User: What chemical problem does a binder face on this DNA-binding helix-turn-helix domain protein from the FCB group?

Target: MFVLSGQDHLYYLKEDEHYAEAVRRFRKHLISDVLRACGGNRSKAARQLGMQRPNLVYLIKKLGIQV

Starting minibinder: SAAIRAQAQSFKTNWRADLRLVRNYMRSVAREMPDSPEGRRRLRQLRRFARQLQRRMRQDYRDWAREQGGEAEAEAERVIAEMEAEDAADEAQ

Predicted complex (target, then binder):
């Protein structure tokens, strides 16, 4: 069910970027898009992402996700 | 040594967590956008991204191991081979 916007530039490593930053950027946008598609419902978004709700809540805070 | 074991564990954890995230999303794209030009384009970009991540993760681990010495280098190659074999087994089901 989750659908991402066509943000093609999220799928690459920048020339001087550490790979962890690219993964963080990818993860942030993936979780944001799924959460937005779920109308902000964290329980539903956690199921779509295949993770436990507390883990999702932690990641929302850690990654600075505002939806 | 403790440092060698700790670095090996960190590498395995990151490999599993980060590459699986990308691959899980690839499966979702394949499932939700079958037989579409947009789906194929996204899958190509995600495959490229996964390959770039793998190459950079291996290089960083090898660079660390090189600075430590031959024991660490041997262990790094063993661990890299282990993770690649694990991925191949997962793909074969």
């Amino acid at each position: 069910m989750f659908v991402l916007s066509g943000q093609d530039h999220l799928y690459y490593l920048k020339e001087d970027e550490h790979y962890a930053e690219a993964v963080r950027r990818f993860r942030k946008h993936l979780i944001s898009d799924v959460l937005r598609a779920c109308g902000g419902n964290r329980s539903k978004a956690a199921r779509q992402l295949g993770m436990q709700r507390p883990n999702l809540v932690y990641l929302i805070k850690k990654l600075g996700i505002q939806v | 040594s403790a440092a060698i074991r700790a670095q090996a564990q960190s590498f395995k954890t990151n490999w599993r967590a980060d590459l699986r995230l990308v691959r899980n999303y690839m499966r979702s794209v394949a499932r939700e956008m079958p037989d579409s030009p947009e789906g194929r384009r996204r899958l190509r970009q995600l495959r490229r991204f996964a390959r770039q991540l793998q190459r950079r993760m291996r290089q960083d681990y090898r660079d660390w191991a090189r600075e430590q010495g031959g024991e660490a280098e041997a262990e790094a190659e063993r661990v890299i081979a282990e993770m690649e074999a694990e991925d191949a087994a997962d793909e074969a089901q």

Reply: The site spans helices and loops, mixing oily and aromatic side chains with charges and exposed backbone. A binder must cover the nonpolar patches while giving partners to the polar groups it shields from water. All structures and binding effects here are computed estimates, untested by experiment.

User: The first round tries Y25I, in the binder's first helix. How does it do?

Reply: It ranks far worse. The tyrosine touches target F2, L4, Y11, F26 and L30 and hydrogen-bonds to Y11. Isoleucine yields no reliable model of the complex, perhaps because it lacks the ring's reach.

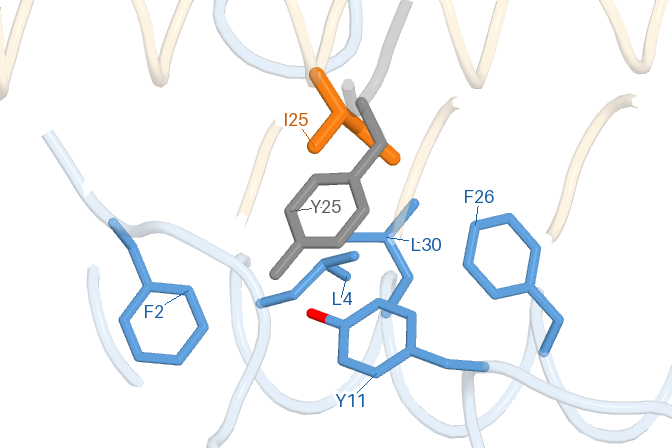
Y25I with target F2, L4, Y11, F26 and L30, showing the old side chain in gray, the new in orange and the target's residues in blue. In every panel, a dashed line is a polar contact in that particular model; the discussion ignores those that don't recur across predictions.

User: And R42L, in the second helix?

Reply: The ranking is essentially unchanged. A hydrogen bond to the backbone of target L4 gives way to nonpolar contact with target Y11, possibly an even trade. Arginine stays.

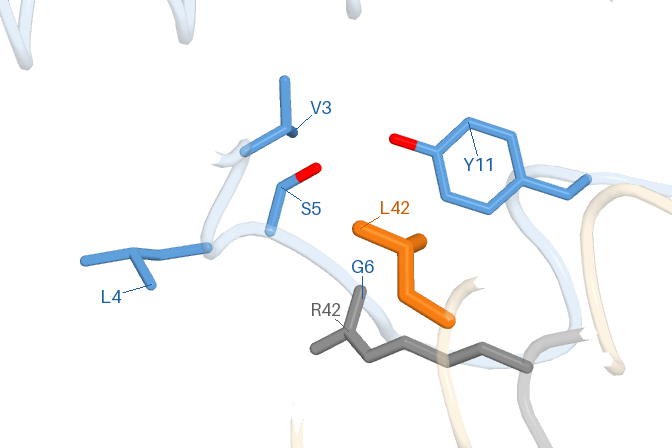
R42L with target V3, L4, S5, G6 and Y11.

User: What about its neighbor, R41D?

Reply: The predicted effect is neutral, although the salt bridge to target D8 disappears and aspartate finds no lasting partner. That bridge seems dispensable in this design. The starting sequence remains the current lead.

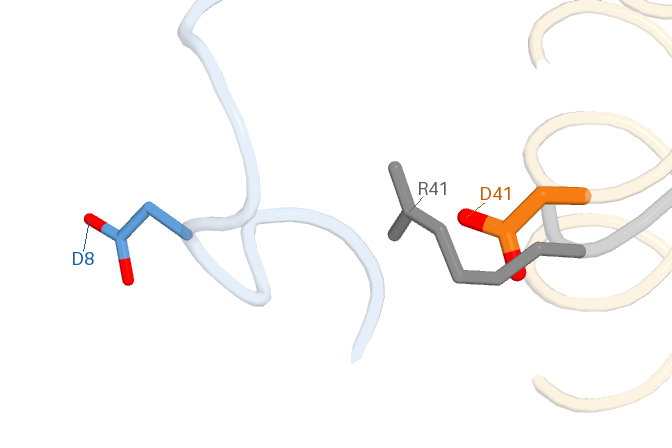
R41D with target D8.

User: What happens with D18I+D60Q, one edit in each helix?

Reply: The pair ranks far better and becomes the current lead. Binder I18 gives up aspartate's salt bridge to target R27 but still touches V23. Binder Q60 trades a hydrogen bond to target H18 for bonds to the backbone of E17 and Y19. The binder also repositions, bringing its F11 and N14 against target Y19. Neither edit can be credited separately.

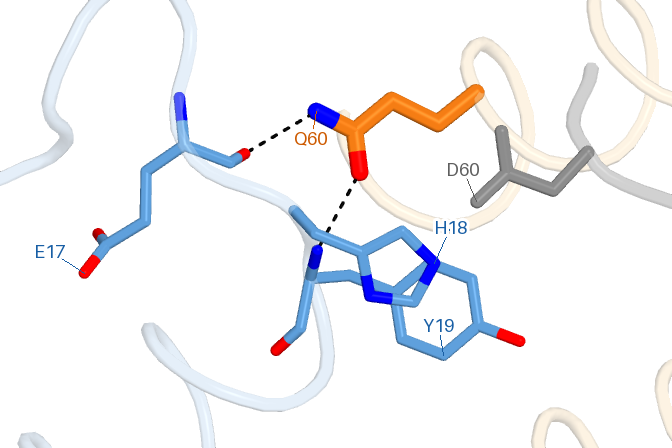
D60Q with target E17, H18 and Y19.

User: Next is V22I, in the first helix.

Reply: The calculation favors it, so it is carried forward. Both side chains touch target F26, and the extra carbon may fill the space more snugly. Binder I18 now reaches that ring too, while binder V29 and E32 meet target F2.

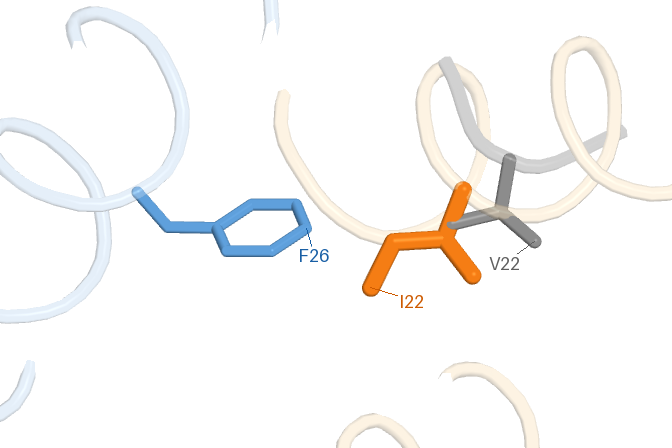
V22I with target F26.

User: How does Q52Y fare in the second helix?

Reply: It ranks much lower. Glutamine only grazes target L13, and with tyrosine the complex cannot be placed with confidence. The ring may be too bulky, but so light a contact explains little.

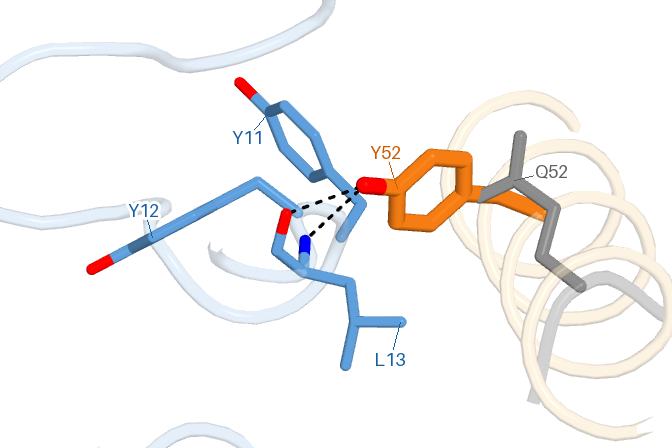
Q52Y with target Y11, Y12 and L13.

User: And N14M+Y25L, both in the first helix?

Reply: The predicted effect is negative. Methionine keeps asparagine's contacts with target Y19 and A20 and adds V23. Leucine retains target L30 and picks up L4, but loses V34 and tyrosine's hydrogen bond, which in the current lead goes to target S5. Either edit could be responsible.

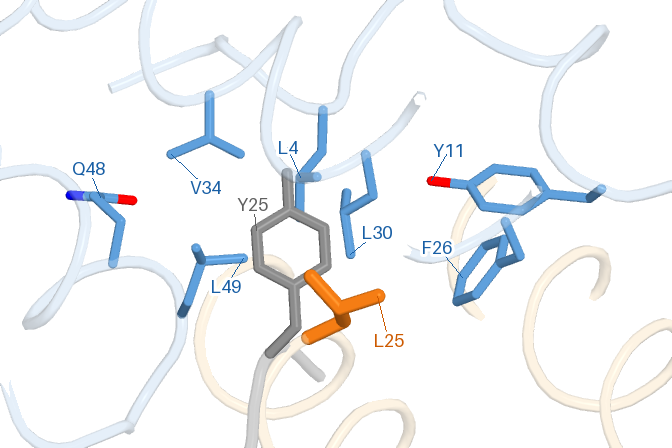
Y25L with target L4, Y11, F26, L30, V34, Q48 and L49.

User: What about L46S+M57W, in the second helix?

Reply: This pair is strongly disfavored by the calculation. Binder L46 rests against target Y11 and binder M57 against target Y19, whereas the variant has no dependable bound arrangement. Serine removes nonpolar surface and tryptophan adds bulk, but their effects cannot be separated.

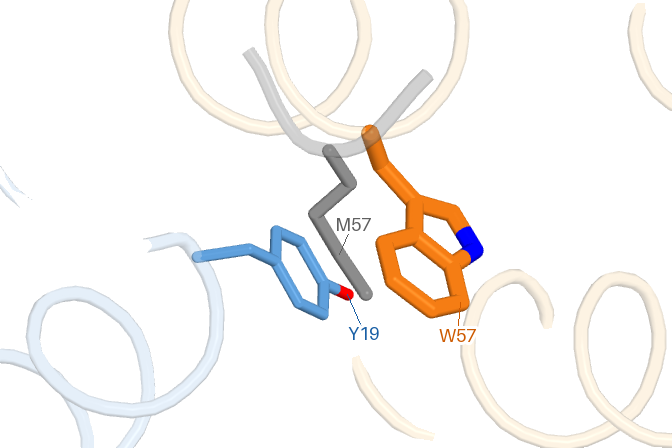
M57W with target Y19.

User: How does R41N compare with the current lead?

Reply: It ranks worse. The salt bridge to target D8 goes, as does binder Q45's hydrogen bond to the same residue. Since R41D was neutral in the starting design, the bridge's value may depend on the surrounding interface.

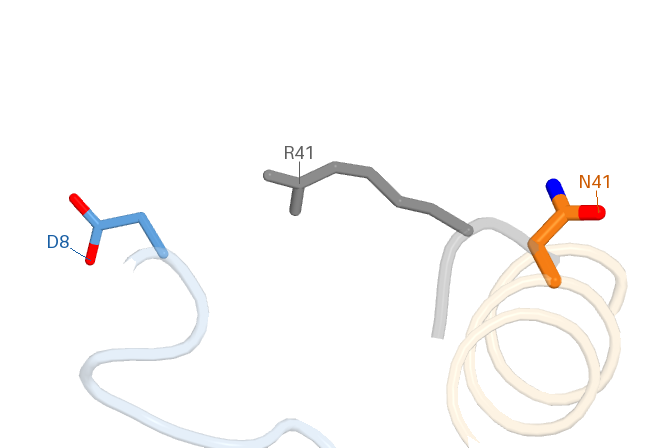
R41N with target D8.

User: And F11H, early in the first helix?

Reply: The predicted effect is strongly negative. Phenylalanine lies against target Y19, while histidine holds no consistent contact. A smaller, more polar ring is probably a poorer cover for that tyrosine.

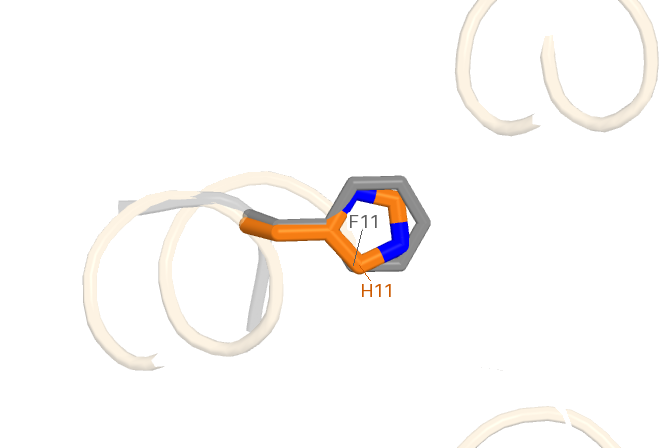
F11H, with the old binder superimposed on the new pose and no target residue near enough to draw.

User: What does I18F do in the same helix?

Reply: It ranks higher, giving a new current lead. Phenylalanine touches the same target residues as isoleucine, V23 and F26. Its broad ring may cover them more fully, though the contacts alone do not explain the gain.

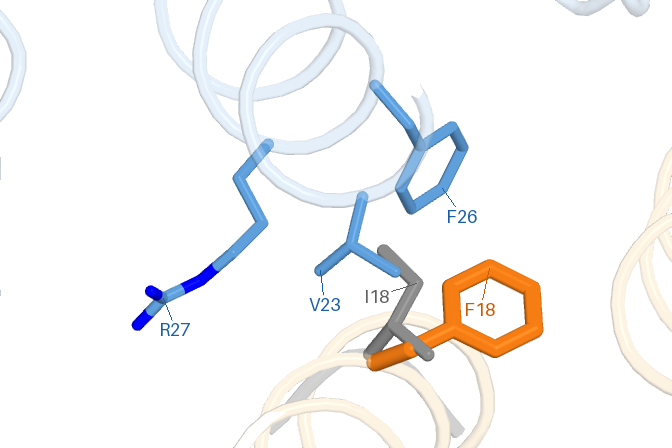
I18F with target V23, F26 and R27.

User: Next comes L46I+L53D, in the second helix.

Reply: Together they rank far lower. The leucines meet target Y11 and L13 respectively, and the variant gives no trustworthy complex. Aspartate would put a charge beside an oily side chain, while isoleucine branches closer to the backbone and suits a helix less well. Either could contribute.

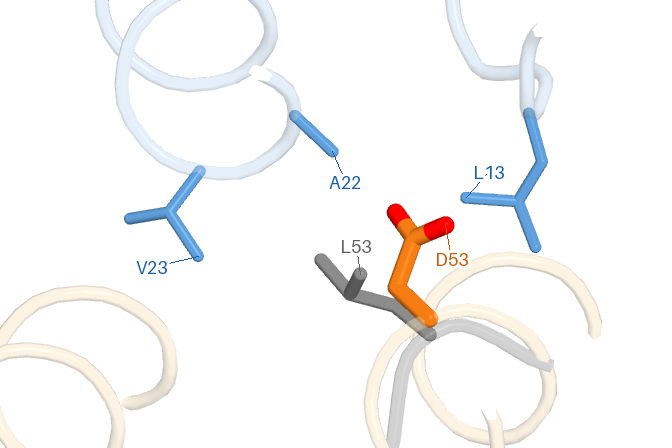
L53D with target L13, A22 and V23, the variant superimposed on the earlier design's pose.

User: How about F11D+R31A, in the first helix?

Reply: The calculation heavily disfavors them. Binder D11 still touches target Y19 and even hydrogen-bonds to it, while A31 loses arginine's faint contact with target R47. As with F11H, losing a nonpolar ring may be costly, but R31A has no separate test.

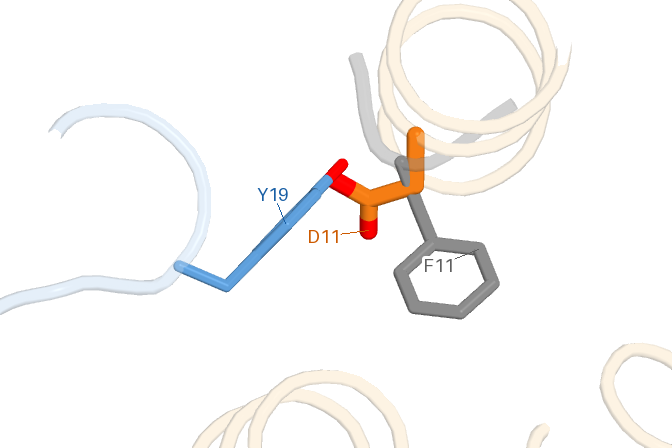
F11D with target Y19.

User: And Y25L by itself?

Reply: It ranks far worse. In the current lead, tyrosine spans target L30, V34 and L49, whereas leucine merely brushes L30. Binder S28 also loses its hold on target Q48. Together with Y25I, this suggests that a shorter aliphatic side chain cannot cover the patch.

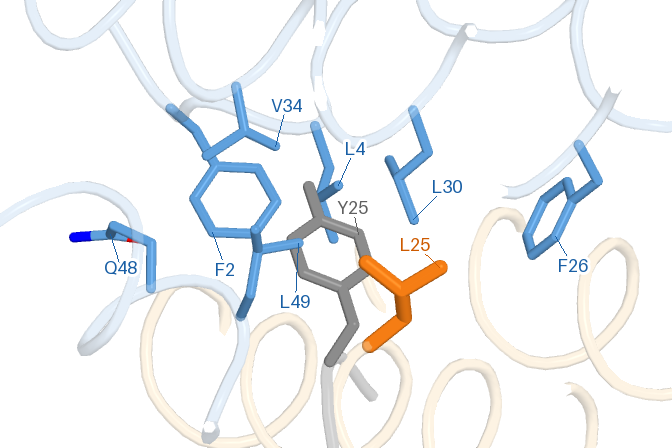
Y25L with target F2, L4, F26, L30, V34, Q48 and L49.

User: What is the outcome for M57Y, in the second helix?

Reply: Its predicted effect is large and negative. Tyrosine touches target Y19 as methionine does, but binder F11 loses Y19, N14 loses target A20, and F18 loses target V23. A rigid ring may displace the first helix where flexible methionine fits alongside it.

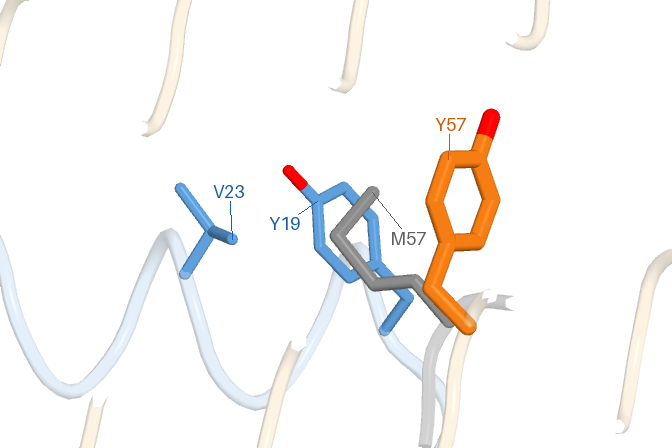
M57Y with target Y19 and V23.

User: And F49W, in the middle of that helix?

Reply: It ranks much worse. Tryptophan keeps phenylalanine's contacts with target Y11, Y12, L13 and F26 and adds A22. However, binder F11 and N14 lose target Y19 and A20 respectively, and binder N24 loses its hydrogen bond to target G50. The larger ring may disturb the fit well beyond its own site.

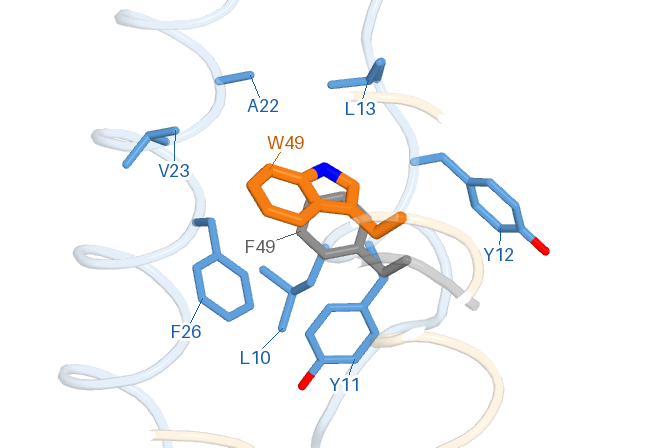
F49W with target L10, Y11, Y12, L13, A22, V23 and F26.

User: What about Q60N, farther along?

Reply: It is sharply disfavored by the calculation. Asparagine still touches target Y19 but loses H18 and the hydrogen bonds to the backbone of E17 and Y19. The binder settles differently, and its F11 and N14 leave target Y19. The amide is the same but sits one carbon closer to the helix, so reach probably matters.

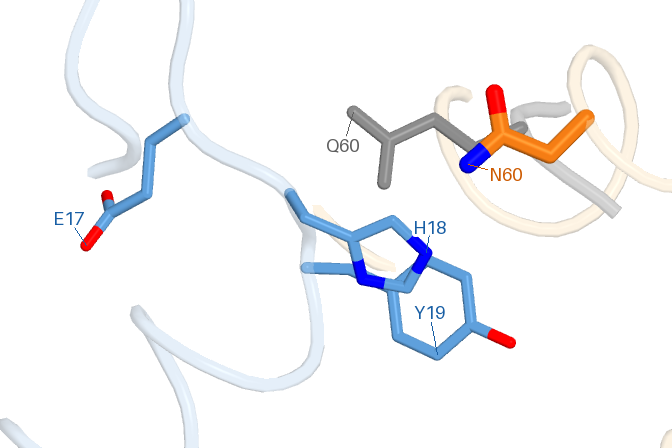
Q60N with target E17, H18 and Y19.

User: Which design comes out on top?

Reply: The one carrying D18F+V22I+D60Q, which ranks far better than the start and has a confidently predicted interface.

Final minibinder: SAAIRAQAQSFKTNWRAFLRLIRNYMRSVAREMPDSPEGRRRLRQLRRFARQLQRRMRQQYRDWAREQGGEAEAEAERVIAEMEAEDAADEAQ

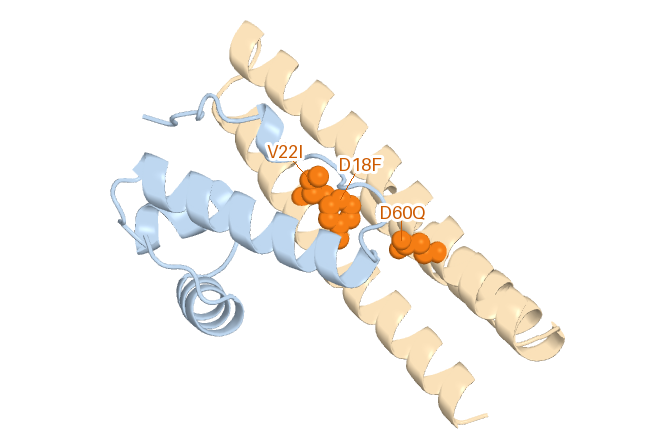
The whole final complex, with the target pale blue, the binder pale orange and side chains that differ from the start as orange spheres.

User: So what does this target want from a binder?

Reply: The predictions favor a closely fitted nonpolar core. Binder F18, I22 and F49 gather around target F26, with L21 alongside, and binder Y25 extends a long aromatic side chain across target L30, V34 and L49. At target Y19, they favor phenylalanine at binder position 11, flexible methionine at 57, and glutamine at 60, long enough to hydrogen-bond to the backbone. The binder's leucines at 46 and 53 cover target Y11 and L13, though they were only changed in paired edits. Binder R41 seems worth keeping opposite target D8, while position 42 tolerated leucine in the starting design.

The predictions argue against shortening binder residues 25 or 60, making 11 polar, or putting bulkier rings at 49, 52 or 57. An added contact is no gain if the rest of the interface loses its fit.